Editing a minibinder against a MarR-type protein

The target is an HTH marR-type domain-containing protein from Bacillota, or possibly one domain of it.

Target sequence: MTLNDNIIADIRQFNRFYTNILGLLDKHVLNTGYSFTEARVILEIGFLEQCIANNLVEKLDIDRSYMSRIITKLSKDGLIIKENSASDSRTSLIRLTPKGIALFNQLNEKSDEHIVRLLKGLSQKEIKELHTSMLFIQKKLEMPEGI

Starting binder: SEELRREMERLIREARRIIREVDEGGDEEELERRIEEWLDELEEFVGSELFKKINEVPDNEWWSYLLRSLQLMEFEEHLDLIRDELRERRRAAQ

This is the structural model for those sequences.
């Protein structure tokens, strides 16, 4: 096995390992009672100053029919409000209700708790090394908009 | 691992068929029953020894199995929402 083959194999193993610790296959993300996709939708709406339903479909790469049903469920659960834009009747604006904001905060808090659990047992020095290494990976593997 | 792949693909194909028929306005009582059967099959499959073999697939095949798993999770949620919609319409018609 060449050095390049060994490096490739190690990166494949890391990708599989890291995907598993992120919990992508957990049925209910962070034990909130909502699916991974529903949580992604709530988080995205909460981060946007003004959310347009069509932009969610594009940004999250979710089937339009599925997104429509998610939005309907979240509205029925009292988490979001849908509005038509006065300037463009084809545009649906979406925002979080107070109940939706509470869930948004809960999702962020549980995400932080998950990270803390992953770091449990590491020394302060090891945490610094991990942090630096992750920033290096992001910098080198990020798709820059220019060279 | 071919048996695992075939079963995952079978469930994916059937979910797509059901969703297409819902969108085309099929028989809602029949579709509700088919969705219940599919959800039961998925639950049994995910809990099966066959599904546990996903932990044993080679690293160079891992992404294809991850993608199928994510598709099944998305179909589960999508079909569950359709089932609730159909149940609600049936109750309103009584």
């Amino acid at each position: 096995m060449t050095l390049n083959d060994n490096i490739i194999a190690d990166i494949r193993q890391f990708n599989r390992f890291y995907t598993n610790i992120l919990g992508l296959l957990d049925k209910h993300v962070l034990n909130t009672g909502y699916s991974f996709t529903e949580a992604r939708v709530i988080l995205e709406i909460g981060f946007l100053e003004q959310c347009i339903a069509n932009n969610l479909v594009e940004k999250l790469d979710i089937d339009r029919s599925y997104m429509s049903r998610i939005i309907t469920k979240l509205s029925k659960d009292g988490l979001i409000i849908k509005e038509n834009s006065a300037s463009d009747s084809r545009t649906s604006l979406i925002r979080l209700t107070p109940k939706g904001i509470a869930l948004f905060n809960q999702l962020n808090e549980k995400s932080d708790e998950h990270i803390v659990r992953l770091l449990k047992g590491l020394s302060q020095k090891e945490i610094k090394e991990l942090h630096t290494s992750m920033l290096f990976i992001q910098k080198k593997l990020e798709m820059p908009e220019g060279i | 691992s071919e048996e695992l792949r075939r079963e995952m693909e079978r469930l994916i194909r059937e979910a797509r068929r059901i969703i297409r028929e819902v969108d085309e306005g099929g028989d809602e009582e029949e579709l509700e029953r088919r969705i219940e059967e599919w959800l039961d099959e998925l639950e049994e499959f995910v809990g099966s020894e066959l599904f546990k073999k996903i932990n044993e697939v080679p690293d160079n095949e891992w992404w294809s199995y991850l993608l199928r798993s994510l598709q099944l999770m998305e179909f589960e949620e999508h079909l569950d929402l359709i089932r609730d919609e159909l149940r609600e319409r049936r109750r309103a018609a009584q």

All structures and effects of edits described here are inferred by computation, not measured.

Q: The starting binder is our template, the best design so far. What is the predicted consequence of arginine in place of Glu88, in its fourth helix?

A: Essentially unaltered binding, so the template stays. A salt bridge to the target's Lys76 becomes a meeting of like charges, and the binder's Met73 leaves target Leu25. Meanwhile, binder Glu77 gains hydrogen bonds to target Thr37 and the Phe36 backbone. These changes may offset each other, or the bridge may matter little.

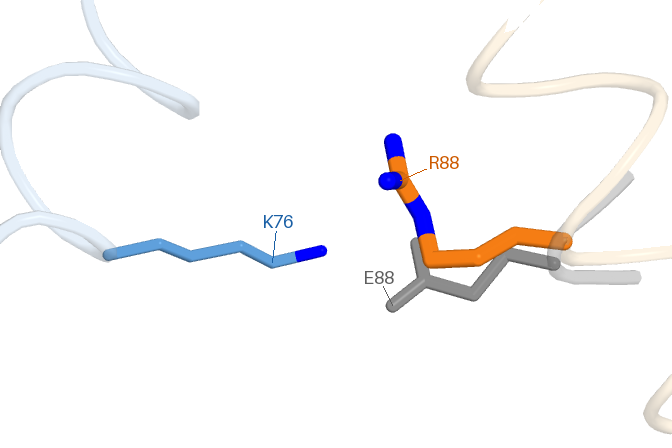
Arginine in place of Glu88 near target Lys76, with the old side chain gray, the new one orange and target residues blue. Throughout, dashed lines are the polar contacts of just the one model drawn; the text counts only contacts that most of the models share.

Q: How would you characterise the predicted outcome of arginine in place of loop residue Pro58, lysine in place of Glu77 and arginine in place of Glu88?

A: Greatly impaired binding, with no reliable placement on the target. Pro58 only grazes the target's Arg16, while Glu77, in the fourth helix, rests against target Ser35 and Tyr66. Lysine might seem suited to the target's nearby Glu38, but the combination is dropped. Since Arg88 alone is tolerated, suspicion falls on the other edits.

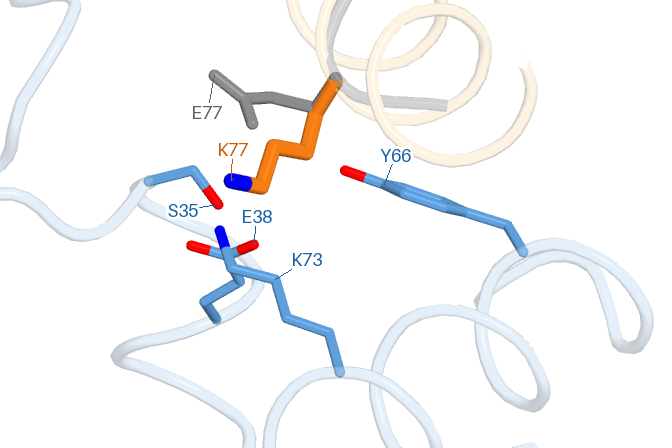
Lysine in place of Glu77, laid onto the template's pose near target Ser35, Glu38 and Tyr66.

Q: Do isoleucine in place of Met73, methionine in place of Glu74 and tyrosine in place of His78, all in the fourth helix, improve predicted affinity?

A: No, predicted affinity is far poorer, and the docking becomes uncertain. In the template, Met73 meets the target's Leu25, Glu74 meets its Tyr66, and His78 lies against its Ser65 and Tyr66 while hydrogen bonding to its Arg69. The new shapes may fit this surface badly, though no single edit can be blamed.

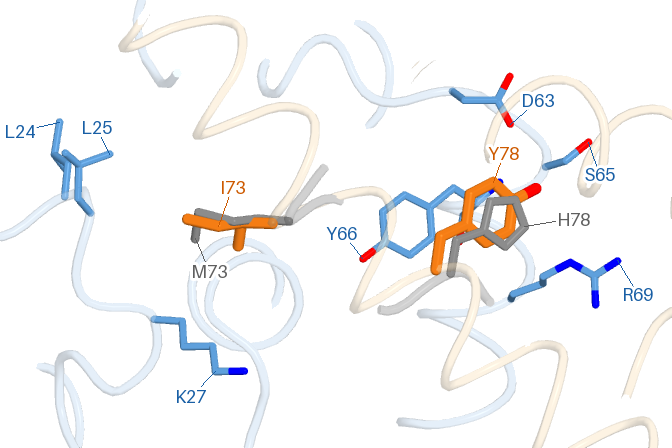
Tyrosine in place of His78 and isoleucine in place of Met73, with target Leu25, Ser65, Tyr66 and Arg69.

Q: How is the binder expected to bind with lysine in place of Glu74, aspartate in place of Leu81 and glutamine in place of Glu85?

A: Much more weakly than the template, without a dependable pose. Leu81, in the fourth helix, nestles among the target's Tyr66, Arg69, Ile70 and Lys73, where a short, charged aspartate would probably be costly to bury. The edits also alter Glu74's contact with target Tyr66 and remove the charge that pairs Glu85 with target Arg69.

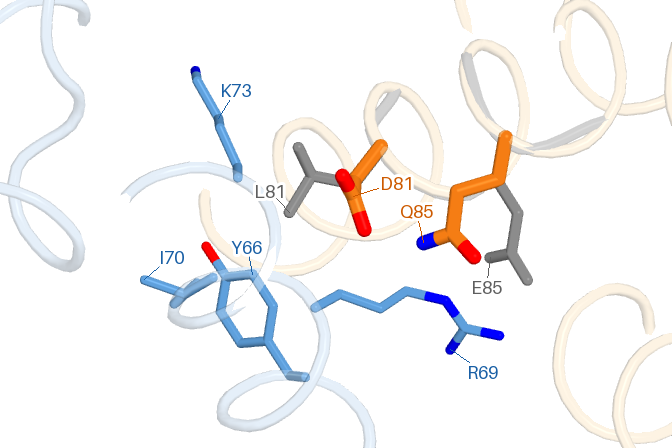
Aspartate in place of Leu81 and glutamine in place of Glu85, laid onto the template's pose near target Tyr66, Arg69, Ile70 and Lys73.

Q: What follows for binding from valine in place of Ile54, in the third helix, phenylalanine in place of Leu81 and histidine in place of Glu88?

A: Reduced predicted binding. Position 54 loses its backbone hydrogen bond to the target's Arg16, and position 88 its bridge to Lys76. Phenylalanine keeps leucine's other neighbours but misses target Ile70, suggesting a poorer fit. Gains elsewhere, including a hydrogen bond from binder Asp23 to target Ser65, do not compensate.

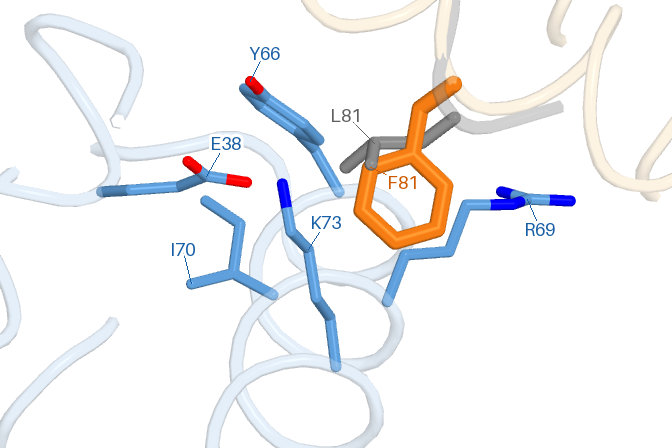
Phenylalanine in place of Leu81, with target Tyr66, Arg69, Ile70 and Lys73.

Q: What outcome is predicted for leucine in place of Glu56, phenylalanine in place of Asp59 and valine in place of Glu76?

A: Severely impaired binding, with the binder's position unresolved. Glu56, in the third helix, only brushes the target's Arg16. In the fourth helix, however, Asp59 forms a salt bridge with that arginine, and Glu76 with target Lys27. Hydrophobic replacements cannot make these pairings, which plausibly explains the loss.

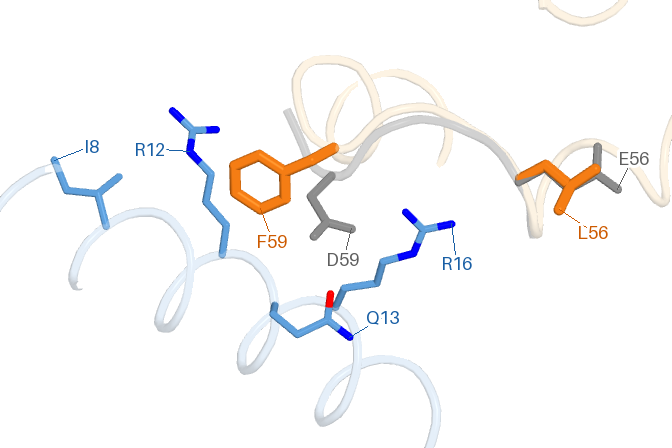
Phenylalanine in place of Asp59 and leucine in place of Glu56, laid onto the template's pose near target Arg12, Gln13 and Arg16.

Q: Does tryptophan in place of Leu81, by itself, give better predicted affinity than the template has?

A: No, far poorer predicted affinity, and no trustworthy complex emerges. Here one edit is responsible. Leucine fits among the target's Tyr66, Arg69, Ile70 and Lys73, and the broad, rigid indole is probably too large for that space.

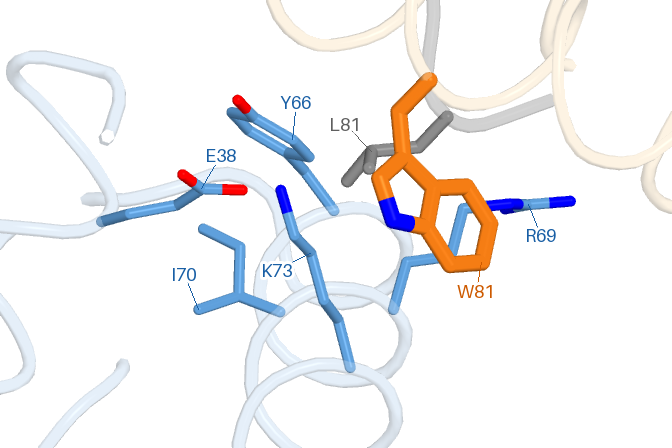
Tryptophan in place of Leu81, with target Tyr66, Arg69, Ile70 and Lys73.

Q: How should binding compare with glutamine in place of Asp59, valine in place of Leu81 and tyrosine in place of Glu85?

A: It is predicted to be much weaker, with the pose in doubt. The charges that pair with the target's Arg16 and Arg69 both disappear, and the shorter valine may underfill leucine's niche. Any of these could contribute.

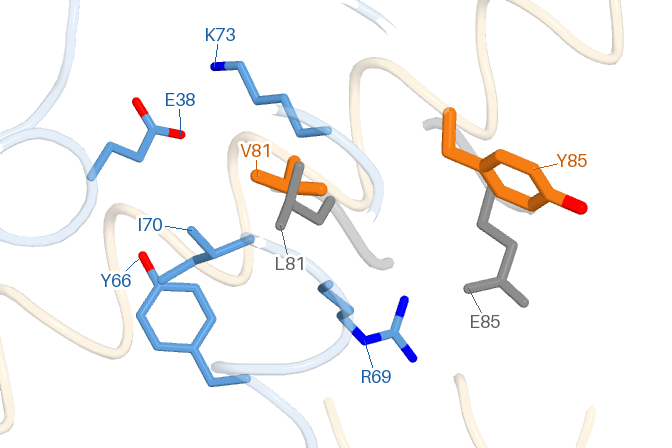
Valine in place of Leu81 and tyrosine in place of Glu85, with target Tyr66, Arg69, Ile70 and Lys73.

Q: What is the consequence of leucine in place of Val22, in the first helix, lysine in place of Glu77 and isoleucine in place of Leu81?

A: Sharply reduced predicted binding, with no settled arrangement. Val22 hardly reaches the target's Arg69. Isoleucine matches leucine's size but branches nearer the backbone, which might spoil its fit. Yet the charge reversal beside target Ser35 could equally be the cause.

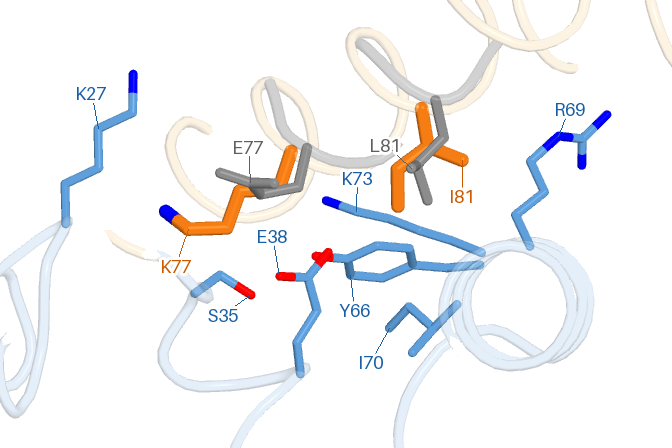
Isoleucine in place of Leu81 and lysine in place of Glu77, with target Ser35, Glu38, Tyr66 and Ile70.

Q: How would you characterise binding with methionine in place of Glu76, aspartate in place of Glu77 and alanine in place of Leu81?

A: Heavily impaired in the prediction, which cannot place the binder securely. Methionine gives up the bridge to target Lys27, aspartate keeps the charge but has less reach toward target Ser35, and alanine probably leaves a hollow beside target Ile70. Their effects cannot be separated.

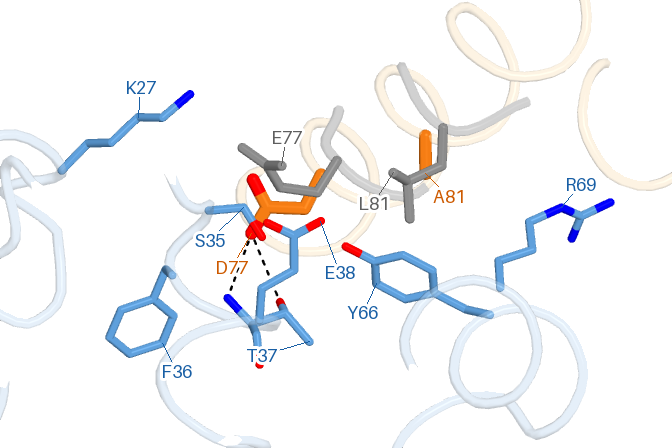
Aspartate in place of Glu77 and alanine in place of Leu81, with target Ser35, Thr37, Tyr66 and Arg69.

Q: Does arginine in place of Ser69, in the binder's fourth helix, improve predicted affinity?

A: Yes, better predicted affinity, and this variant becomes the template. Serine scarcely reaches the target's Leu25, whereas arginine lies against it, probably using its long hydrocarbon stem to cover the leucine. Hydrogen bonds also appear from binder Asp23 to target Ser65 and from binder Glu77 to target Thr37.

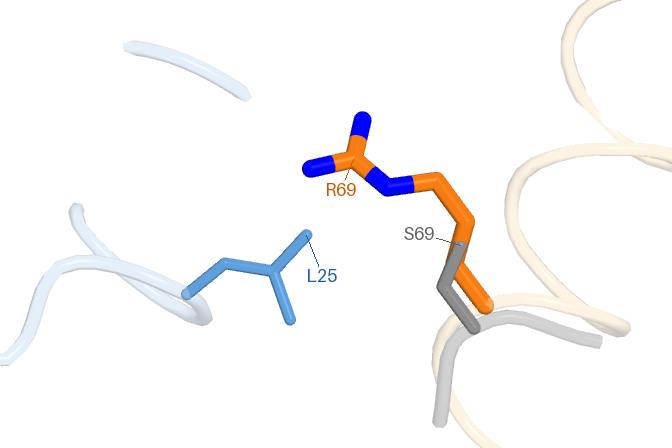
Arginine in place of the binder's Ser69, beside target Leu25.

Q: How does binding compare with serine in place of Trp63, arginine in place of His78 and glutamine in place of Glu85, all in the fourth helix?

A: It is predicted to be tighter, and all three edits join the template. Arg78 keeps the contact with target Tyr66 and trades histidine's hydrogen bond to target Arg69 for a salt bridge with target Asp63. Gln85 replaces a salt bridge to target Arg69 with hydrogen bonding to its side chain and backbone. Neither residue at binder position 63 steadily touches the target.

Binder Asp23 loses a bridge to target Arg69, and Glu77 a hydrogen bond to target Tyr66. The new polar pairings may outweigh these losses, but the credit belongs to the set.

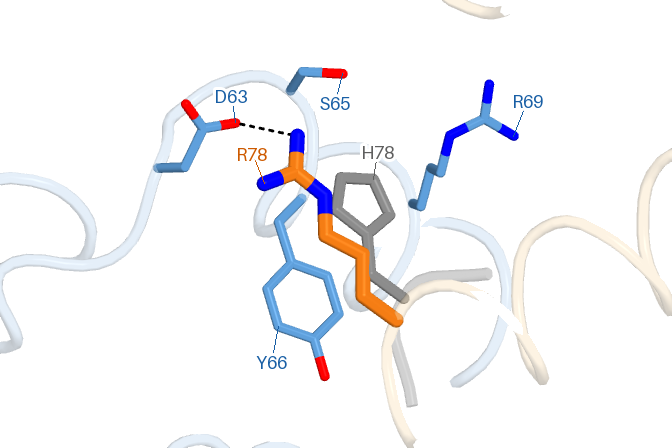
Arginine in place of His78, with target Asp63, Ser65, Tyr66 and Arg69.

Q: What follows from valine in place of Ile54, aspartate in place of Pro58 and methionine in place of Glu74?

A: Reduced predicted binding. The backbone hydrogen bonds from binder positions 54 and 55 to target Arg16 vanish, and Asp58, despite its complementary charge, only skims that arginine. Met74 also largely loses glutamate's contact with target Tyr66. Both variants containing Val54 loosen the hold on Arg16, though neither isolates that edit.

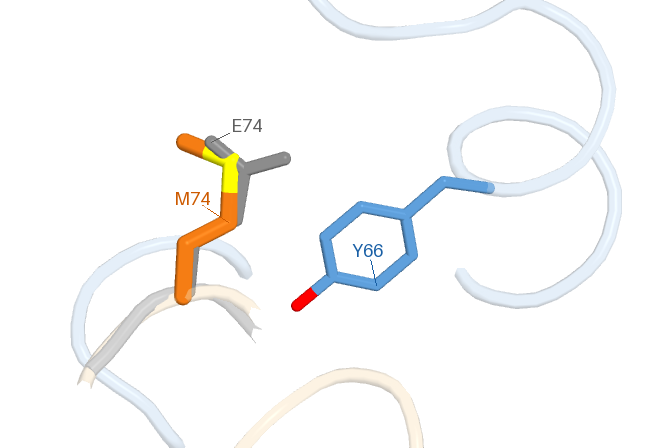
Methionine in place of Glu74, beside target Tyr66.

Q: What is the predicted outcome of phenylalanine in place of Leu81, this time alone?

A: Greatly impaired binding, with no credible docking. Leucine's fit among target Tyr66, Arg69, Ile70 and Lys73 apparently does not transfer to an aromatic ring. Phenylalanine retains a pose in the earlier combination, on the starting binder, and the contacts do not explain the difference.

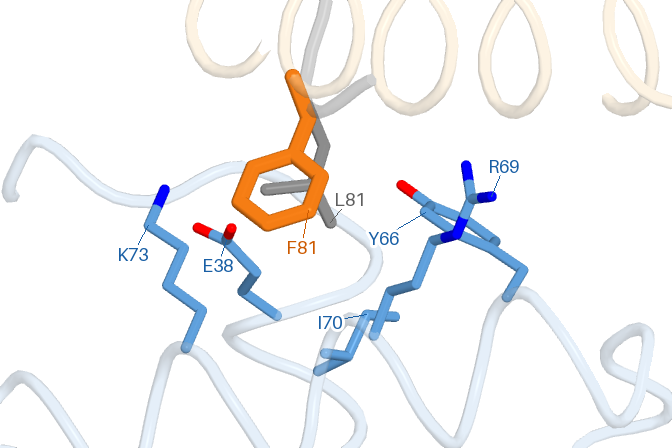
Phenylalanine in place of Leu81, among target Tyr66, Arg69, Ile70 and Lys73.

Q: Do leucine in place of the binder's Arg69, asparagine in place of Glu77 and tyrosine in place of Leu81 improve predicted affinity?

A: No, predicted affinity is far poorer, and the binding mode is unclear. The edits replace the arginine covering target Leu25, shorten and neutralise the side chain bonded to target Phe36 and Thr37, and put another ring at position 81. That ring alone might suffice, judging by phenylalanine and tryptophan.

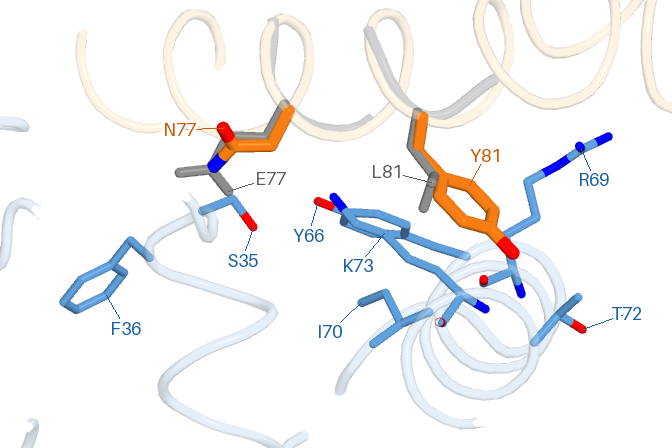
Tyrosine in place of Leu81 and asparagine in place of Glu77, laid onto the template's pose near target Ser35, Phe36, Tyr66 and Ile70.

Q: How does the binder fare with serine in place of Glu56, methionine in place of Asn60 and phenylalanine in place of Met73?

A: It is predicted to bind more weakly than the template. Ser56 loses a faint contact with target Arg16, while Met60, in the fourth helix, meets target Arg12 as asparagine does. Phe73 keeps target Lys27 but leaves Leu25, and binder Leu66 shifts from that leucine to Leu24.

Hydrogen bonds form to target Thr19 and the Leu25 backbone, while those from binder Asp23 to target Ser65 and binder Asn55 to target Arg16 break. Poorer coverage of Leu25 may contribute to the decline.

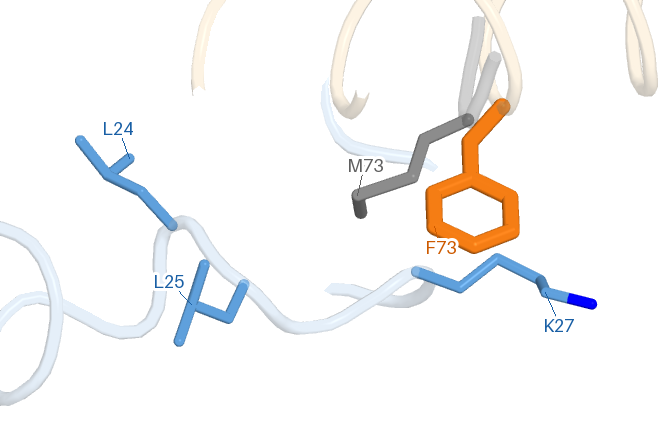
Phenylalanine in place of Met73, with target Leu24, Leu25 and Lys27.

Q: What is the binding consequence of arginine in place of Glu77?

A: Greatly reduced predicted binding. Arginine touches the target's Ser35 and Phe36 but loses glutamate's hydrogen bonds to the Phe36 and Thr37 backbone and the Thr37 side chain. A new bond from binder Glu74 to Thr37 does not rescue it. This site probably wants an acceptor with glutamate's reach, consistent with the poor results of variants containing lysine, aspartate or asparagine here.

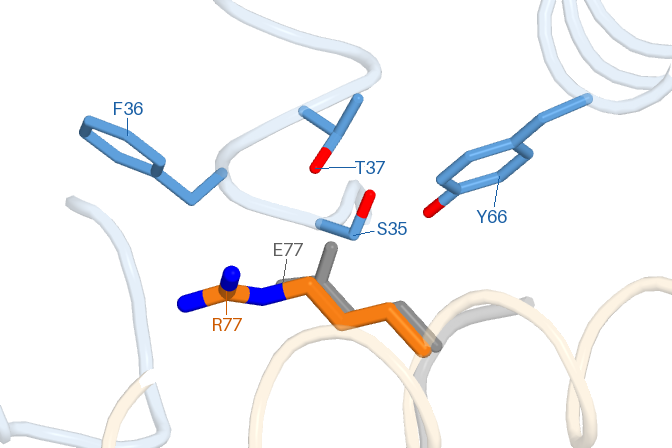
Arginine in place of Glu77, with target Ser35, Phe36, Thr37 and Tyr66.

Q: Which design is best overall?

A: The template carrying serine in place of Trp63, arginine in place of Ser69, arginine in place of His78 and glutamine in place of Glu85. Its interface is confidently modelled, and its predicted binding is far better than the starting binder's.

Final binder: SEELRREMERLIREARRIIREVDEGGDEEELERRIEEWLDELEEFVGSELFKKINEVPDNEWSSYLLRRLQLMEFEERLDLIRDQLRERRRAAQ

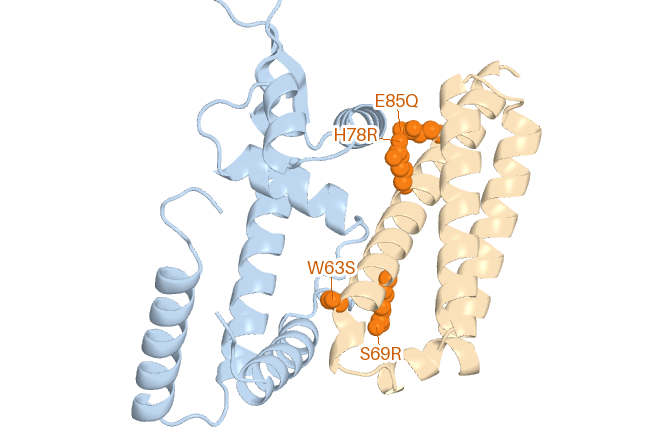
The final complex, with the target pale blue, the binder pale orange and side chains that differ from the start as orange spheres.

Q: What does this target want from a binder?

A: The predictions favor an interface carried mainly by the fourth helix, with leucine at binder position 81 beside target Tyr66 and Ile70, and glutamate at 77 accepting hydrogen bonds from target Phe36 and Thr37. They favor covering target Leu25 with the binder's Leu66, Leu70, Met73 and Arg69. As part of a set, they also favor Arg78 opposite target Asp63 and Gln85 against target Arg69.

The best design holds target Arg16 through Asp59 and the backbone at 54, 55 and 57, and pairs Glu76 with target Lys27, though these are never tested singly. Position 88 appears more tolerant. Above all, the predictions argue against aromatic bulk at 81 and positive charge at 77, and more tentatively against combinations that remove the salt bridges or backbone bonds holding Arg16.